# Fitting a nanobody to an acidic face of acyl carrier protein

The site on this Bacillaceae acyl carrier protein poses a mixed chemical problem: its helices display hydrophobic side chains among aspartates and glutamates. A binder has to cover the former without stripping water from the latter and leaving them unpartnered. All structures and outcomes here were computed, and none of the nanobodies was made or assayed.

Target sequence: MITKELSLEVVTDTVLNILKEEACLDSINVNDTLKNLDIDSLTFAEVLSNLEDTLDVEIELDDSLFKQSDLSVEDFIDAVYKGINQ

Starting nanobody: QVQLVESGGGLVQPGGSLRLSCVASGFTLSYSIMNWFRQAPGKEREFVAGVFVSGDTTYYADSVKGRFTVSRDDAKNTVYLQMNSLKPEDTGVYYCKRFDLNTQESLWGQGTQVTVSS

Predicted complex (target, then binder):
């Protein structure tokens, strides 16, 4: 299926692949927090940049998002998806 | 065997309601995004609604926001699509799809026909 709009699955798949690559992980449980995955602010910025390049979009995220100590992978995917598909 | 089976489709008049069900067999809904897609004759399959692992995070295509509600019942291993205020443009085959977040693999159901016609 090809559309102009990014599907939830495409965004999710892309986020998971980039997180695994940038954080050197074999697998990700979507309930884990970015903090528990040892994703620091530099890695988070690299993840976000890679997401924008890979998806060929601009992603509008609240600057405070990364500061949430309990931000899960699922929450991050939700934020990314909403930041693209307003 | 692993499968998704949709049901609840039918013929309904504009303004009517239908509730679709998608029953999973051979796996649990854990760690899955459950999506509904639809395909009208001569058109490509399009996203309708989705629900994340928690069931509290849901997404809708703009064309169905405020009219459709997706939900899941883990005890019954079932995902629902409540469709209200149906319009002729909602006509199509509705497919349930599972995306497993751990394996990143997809599974499609067989589809159920929804026809909105006066």
């Amino acid at each position: 299926m090809i559309t102009k709009e990014l599907s939830l699955e495409v965004v999710t798949d892309t986020v998971l692949n980039i997180l695994k690559e940038e954080a050197c992980l074999d697998s990700i449980n979507v309930n884990d927090t970015l903090k528990n995955l040892d994703i620091d602010s530099l890695t988070f910025a690299e993840v976000l940049s890679n997401l924008e390049d890979t998806l060929d979009v601009e992603i509008e995220l609240d600057d405070s998002l990364f500061k949430q100590s309990d931000l899960s992978v699922e929450d991050f995917i939700d934020a990314v998806y909403k930041g693209i598909n307003q | 065997q692993v499968q998704l089976v949709e049901s609840g489709g039918g013929l309904v008049q504009p303004g009517g309601s239908l509730r679709l069900s998608c029953v999973a067999s051979g796996f649990t809904l854990s760690y899955s995004i459950m999506n509904w897609f639809r395909q009208a004759p001569g058109k490509e399959r399009e996203f309708v609604a989705g629900v994340f692992v928690s069931g509290d995070t849901t997404y809708y295509a703009d064309s169905v926001k405020g009219r459709f509600t997706v939900s899941r019942d883990d005890a019954k291993n079932t995902v629902y699509l409540q469709m209200n205020s149906l319009k002729p443009e909602d006509t199509g085959v509705y497919y349930c799809k599972r995306f497993d977040l751990n394996t990143q693999e997809s599974l499609w159901g067989q589809g159920t026909q929804v026809t909105v016609s006066s």

Numbering runs sequentially along each chain and follows no antibody scheme.

In the starting model, the first working design, binder I33, F52 and Y59 surrounded target L8. Binder K97 paired with target E9, while F99, L101 and Q104 extended the CDR3 contact along that helix and toward target V30.

## F52->P + G55->I + L101->I + Q104->G

These four mutations were predicted to diminish binding. Binder F52 had covered target L8, E74, I77 and D78, and binder Q104 had hydrogen-bonded to target D13, N17 and K20. Binder L101 had touched target T12 and V30, while G55 lacked a steady partner. The variant could not be placed reliably, so its contacts were unknown.

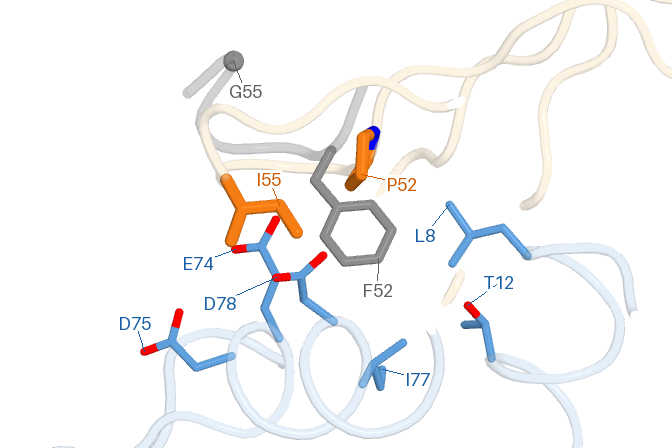
F52->P + G55->I near target L8, E74, I77 and D78, with old side chains gray, new ones orange and target residues blue. The close-ups each come from a single predicted structure, whose polar contacts are dashed; the text counts only contacts that most of the models share.

## K97->R

This conservative CDR3 mutation was predicted to destabilize the complex. The lysine had formed a salt bridge with target E9, and no dependable pose emerged with arginine. Since the charge was preserved, the bulkier guanidinium group may have fitted poorly.

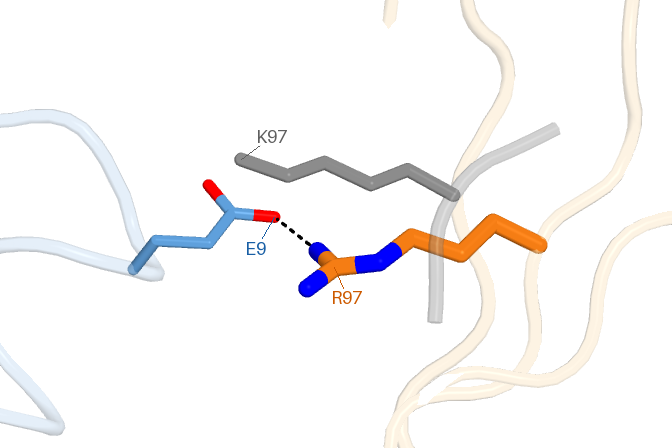
K97->R beside target E9.

## V53->L

Predicted binding was about the same with leucine. Valine in CDR2 had only grazed target V30 and E74, whereas leucine rested against E74. Binder Y31 and I33 also gained contacts, but the mutation was not kept.

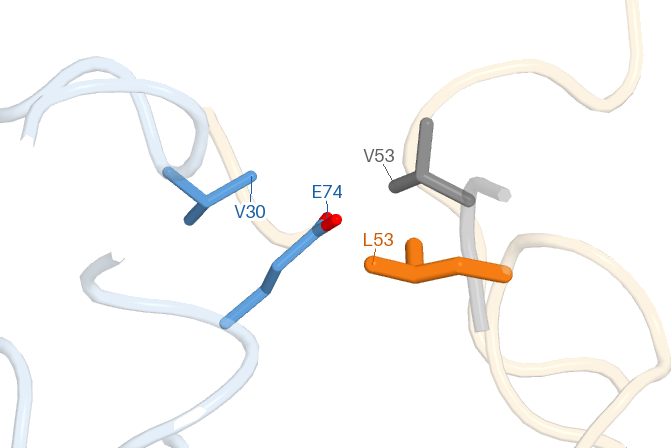
V53->L near target V30 and E74.

## N35->Y + Y59->K + S106->R

Together these left predicted stability essentially unchanged and were not adopted. Binder Y35 lay against target L8 and E9, bonding to the E9 backbone, and binder R106 gained salt bridges to target E9 and D13. However, binder K59 exchanged tyrosine's contacts with target L8, D78 and Y81 for a hydrogen bond to the L6 backbone. Gains and losses may have cancelled.

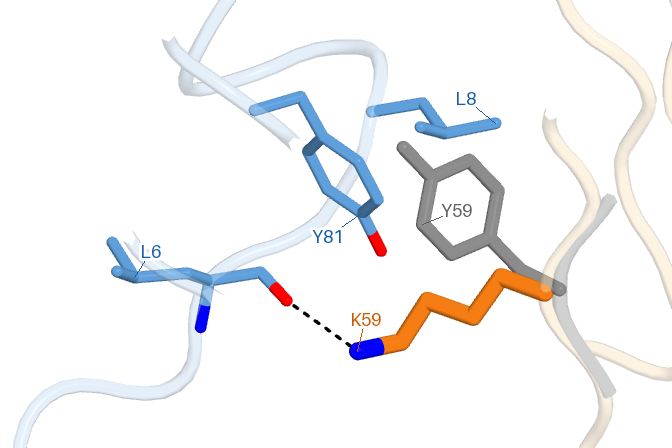
Y59->K near target L6, L8 and Y81, with the old binder laid onto the new pose.

## F99->R

Arginine made little difference to predicted binding. Phenylalanine had lain across target E9, T12 and D13; arginine retained the E9 contact and formed a salt bridge with D13, perhaps offsetting the lost packing. The working design kept F99.

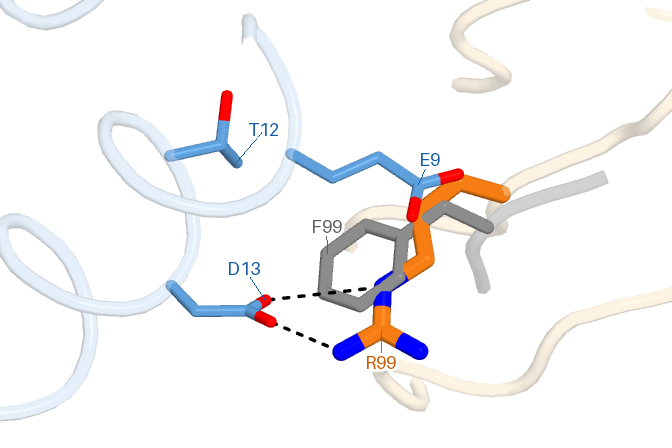
F99->R beside target E9, T12 and D13.

## Y31->N + F52->G + S54->H

This variant was predicted to boost binding and became the working design. Binder N31 met target V30 and binder H54 hydrogen-bonded to target E74, where their predecessors had made only marginal contact. Glycine gave up the broad packing of F52, and the pose shifted, with binder T57 now bonding to target D78 and touching Y81. Removing the ring may have let CDR2 resettle, although no mutation was assessed alone.

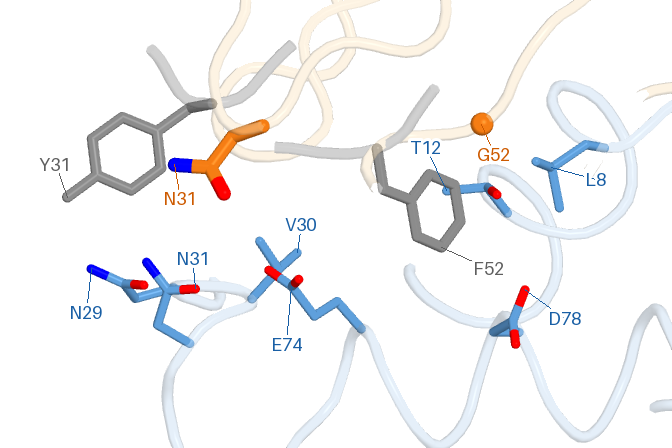
F52->G + Y31->N near target L8, V30, N31 and E74.

## N31->E + T57->L + Y59->R + L101->V

The combination was predicted to destabilize the complex, and its pose was uncertain. It removed the binder T57 hydroxyl, a likely partner for target D78, and the Y59 ring that had lain against target S7, L8 and Y81. Binder positions 31 and 101 had both touched target V30, so several losses could have contributed.

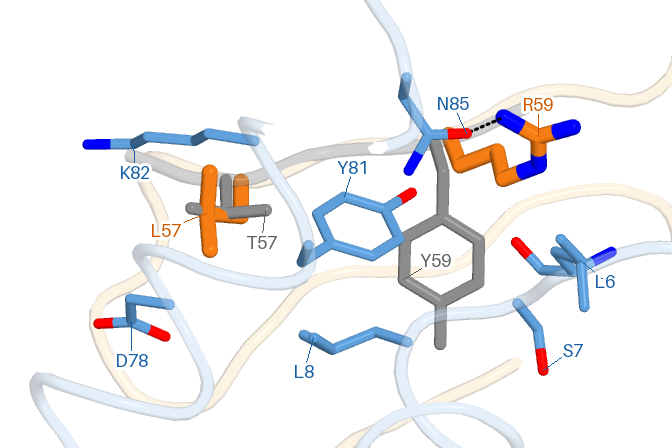
Y59->R + T57->L near target L8, D78 and Y81.

## Q104->T

On its own, this mutation was predicted to diminish binding sharply. Glutamine had hydrogen-bonded to target D13, N17 and K20 while leaning on L16; the threonine variant had no reliable pose. A glutamine amide both donates and accepts hydrogen bonds, and short, branched threonine probably could not span the same partners.

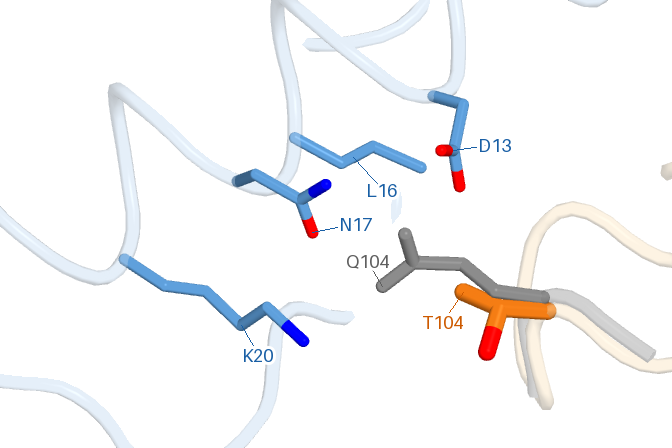
Q104->T laid onto the earlier pose, beside target D13, L16, N17 and K20.

## V53->M + G55->I + L101->P + S106->T

These mutations were predicted to stabilize the complex, and all were carried forward. Binder M53 reached target V30, E74 and I77, where valine had only brushed E74. Its long, flexible side chain plausibly suited this partly hydrophobic patch, though its contribution was not isolated. Binder P101 kept target V30 but lost T12, and binder I55 and T106 had no consistent partners. Binder N31 also gained hydrogen bonds to target N31 and E74.

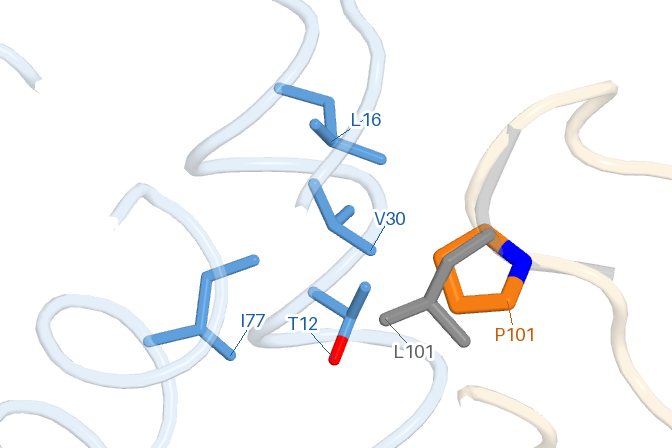
L101->P near target T12, L16, V30 and I77.

## N31->T + K97->N + N102->W + Q104->V

This set was predicted to destabilize the complex severely, leaving no trustworthy pose. It removed the charge facing target E9 and the binder Q104 amide. It also replaced binder N31, which had bonded to target N31 and E74, and binder N102, which had bonded to the target V30 backbone. The loss of so many polar partners was a likely cause.

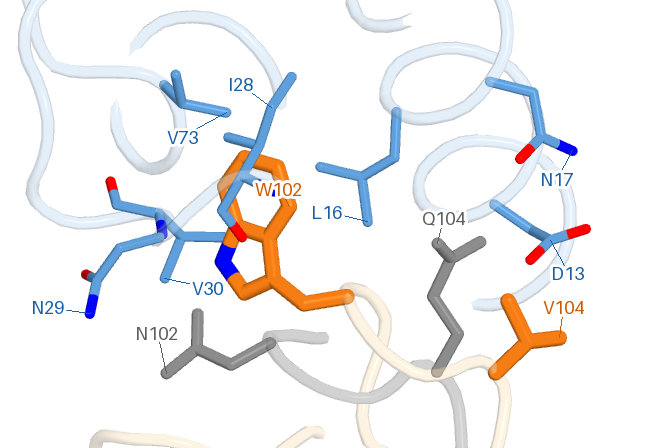
Q104->V + N102->W laid onto the earlier pose, near target D13, N17, N29 and V30.

## P101->I

Isoleucine was predicted to diminish binding. It touched target T12, L16 and V30, where proline had touched only V30. Elsewhere, however, binder N31 lost its hydrogen bonds and binder M53 lost target I77. Proline's constrained backbone may have supported an arrangement that served the other loops better than extra local packing did.

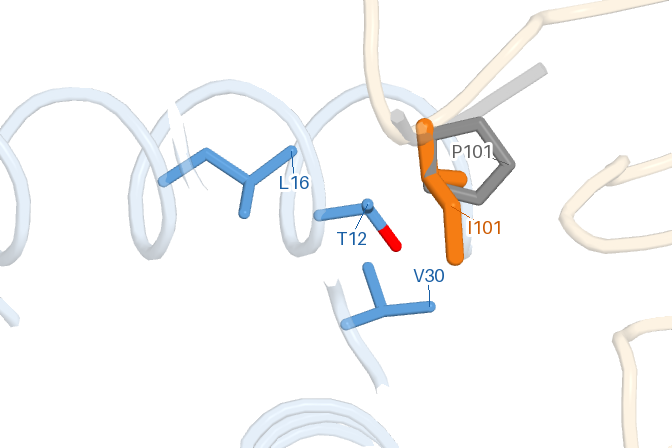
P101->I beside target T12, L16 and V30.

## M53->V + H54->L + F99->Y + P101->I

The four together were predicted to diminish binding greatly. Binder V53 fell short of target V30 and I77, and binder L54 could not make the hydrogen bonds that histidine by then formed with target D75 and D78. Binder N31 lost its contacts too. A new hydrogen bond from binder Y99 to target D13, and contact between binder I101 and target T12, evidently did not compensate.

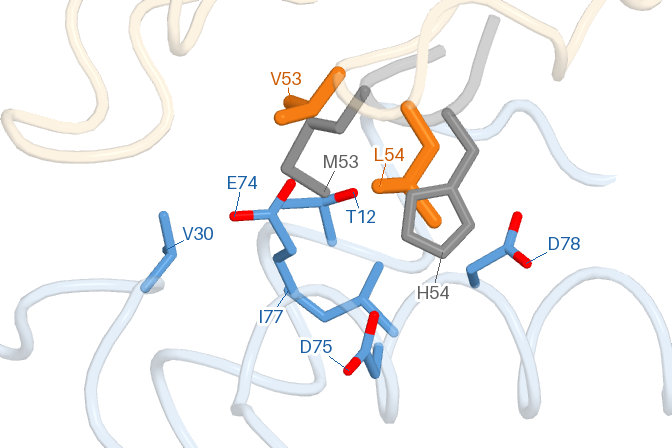
H54->L + M53->V near target V30, E74, D75, I77 and D78.

## H54->L + P101->I + Q104->G

Strong destabilization was predicted for this variant, which could not be positioned with confidence. Besides replacing the proline next to target V30, it removed the side chains bonding to target D75 and D78 on one helix and D13, N17 and K20 on another. That probably loosened both sides of the interface.

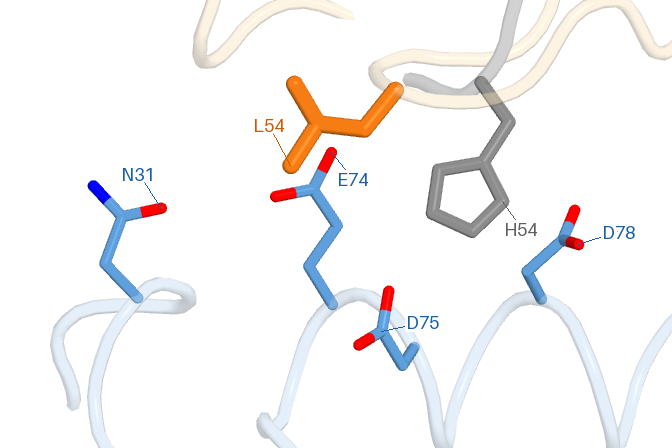
H54->L laid onto the earlier pose, near target E74, D75 and D78.

## N35->D

Aspartate was predicted to boost binding and entered the working design. The CDR1 asparagine had by then only skimmed target E9, and its replacement put a negative charge near that carboxylate. Like charges ordinarily repel, so the contacts did not explain the gain.

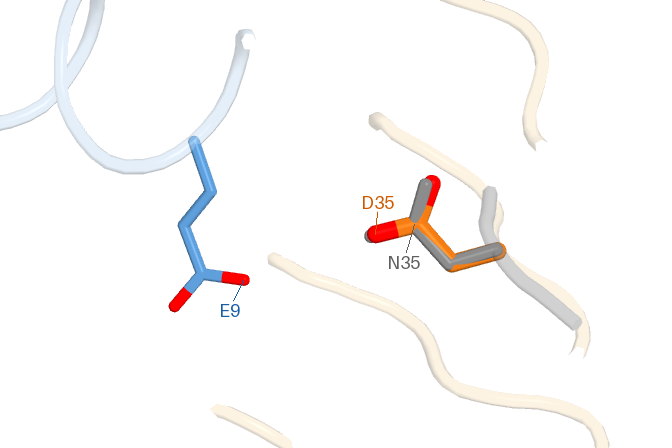
N35->D beside target E9.

## T57->W

Tryptophan was predicted to destabilize the complex markedly. Threonine had hydrogen-bonded to target D78 and K82 while nestling against Y81 and K82. Tryptophan instead lay on target E74 and D78 without those bonds, and binder H54 lost its packing against target D75. The position appeared to suit a small hydroxyl-bearing side chain.

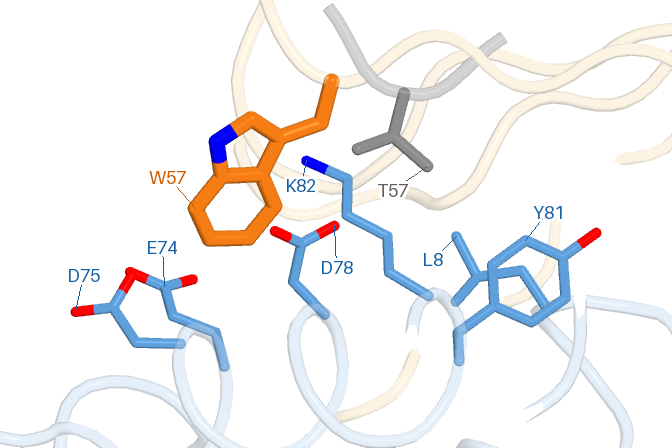
T57->W near target E74, D78, Y81 and K82.

## D56->E

Lengthening this acid had no clear effect on predicted binding, and D56 stayed. Both side chains formed a salt bridge with target K82, but glutamate also approached the negative charge of target D78, so its extra reach seemed to offer nothing useful.

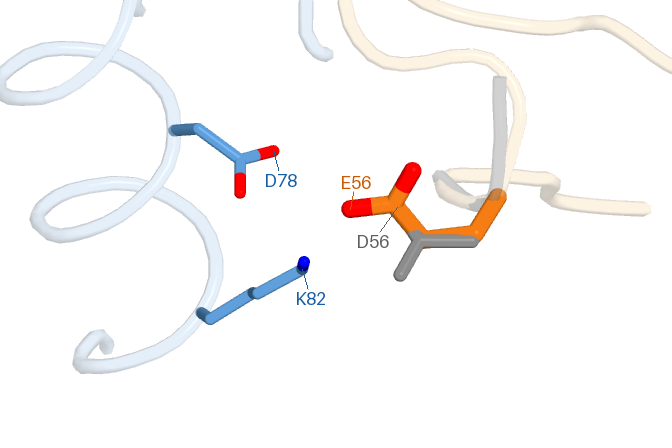
D56->E near target D78 and K82.

## M53->K + D56->Q + K97->N + Q104->M

These mutations were predicted to diminish binding steeply, and no credible pose remained. They put a charge where binder M53 had met target V30 and I77, neutralized the partners of target K82 and E9, and removed the binder Q104 amide. The individual costs could not be separated.

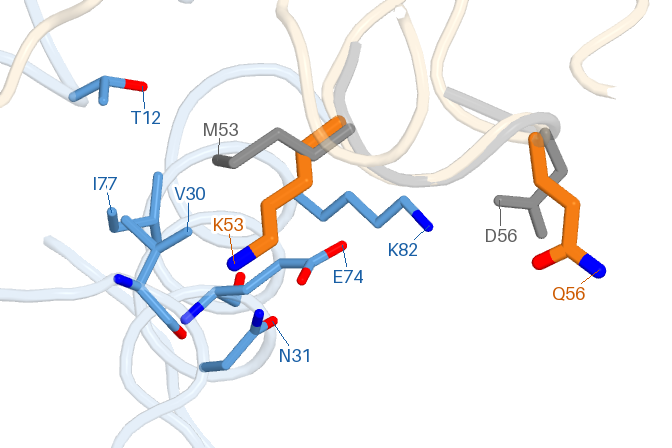
M53->K + D56->Q laid onto the earlier pose, near target V30, E74, I77 and K82.

## Y31->N + N35->D + F52->G + V53->M + S54->H + G55->I + L101->P + S106->T

The best design overall carried these eight mutations. It had a confidently modelled interface and was predicted to bind far better than the starting nanobody.

Final sequence: QVQLVESGGGLVQPGGSLRLSCVASGFTLSNSIMDWFRQAPGKEREFVAGVGMHIDTTYYADSVKGRFTVSRDDAKNTVYLQMNSLKPEDTGVYYCKRFDPNTQETLWGQGTQVTVSS

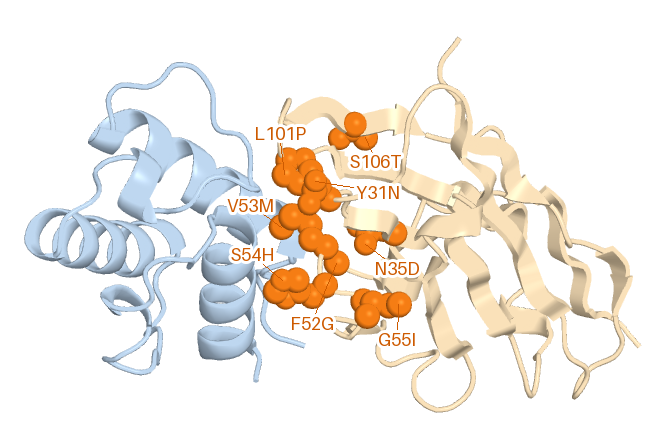
The final complex, with the target pale blue, the binder pale orange and side chains that differ from the start as orange spheres.

On this target, the predictions favored closely fitted polar side chains around modest hydrophobic contacts. In CDR3, that meant glutamine at binder 104 for target D13, N17 and K20, lysine at binder 97 for target E9, and proline over isoleucine at binder 101. Binder position 99 accepted either phenylalanine or arginine.

In CDR2, they favored small, polar T57 against target D78 and K82, and either acid at binder 56 served target K82. Flexible, nonpolar binder M53, hydrogen-bonding H54 and CDR1 N31, and compact G52 belonged to the best arrangement, though they arrived in groups. Binder I33 and Y59 covered target L8, and binder D35 was preferred for reasons that remained unclear.

The predictions argued against replacing binder Q104, placing a bulky ring at binder 57, or trading hydrogen-bonding groups for hydrophobic ones. Although the site is acidic, no variant that added lysine or arginine improved predicted binding.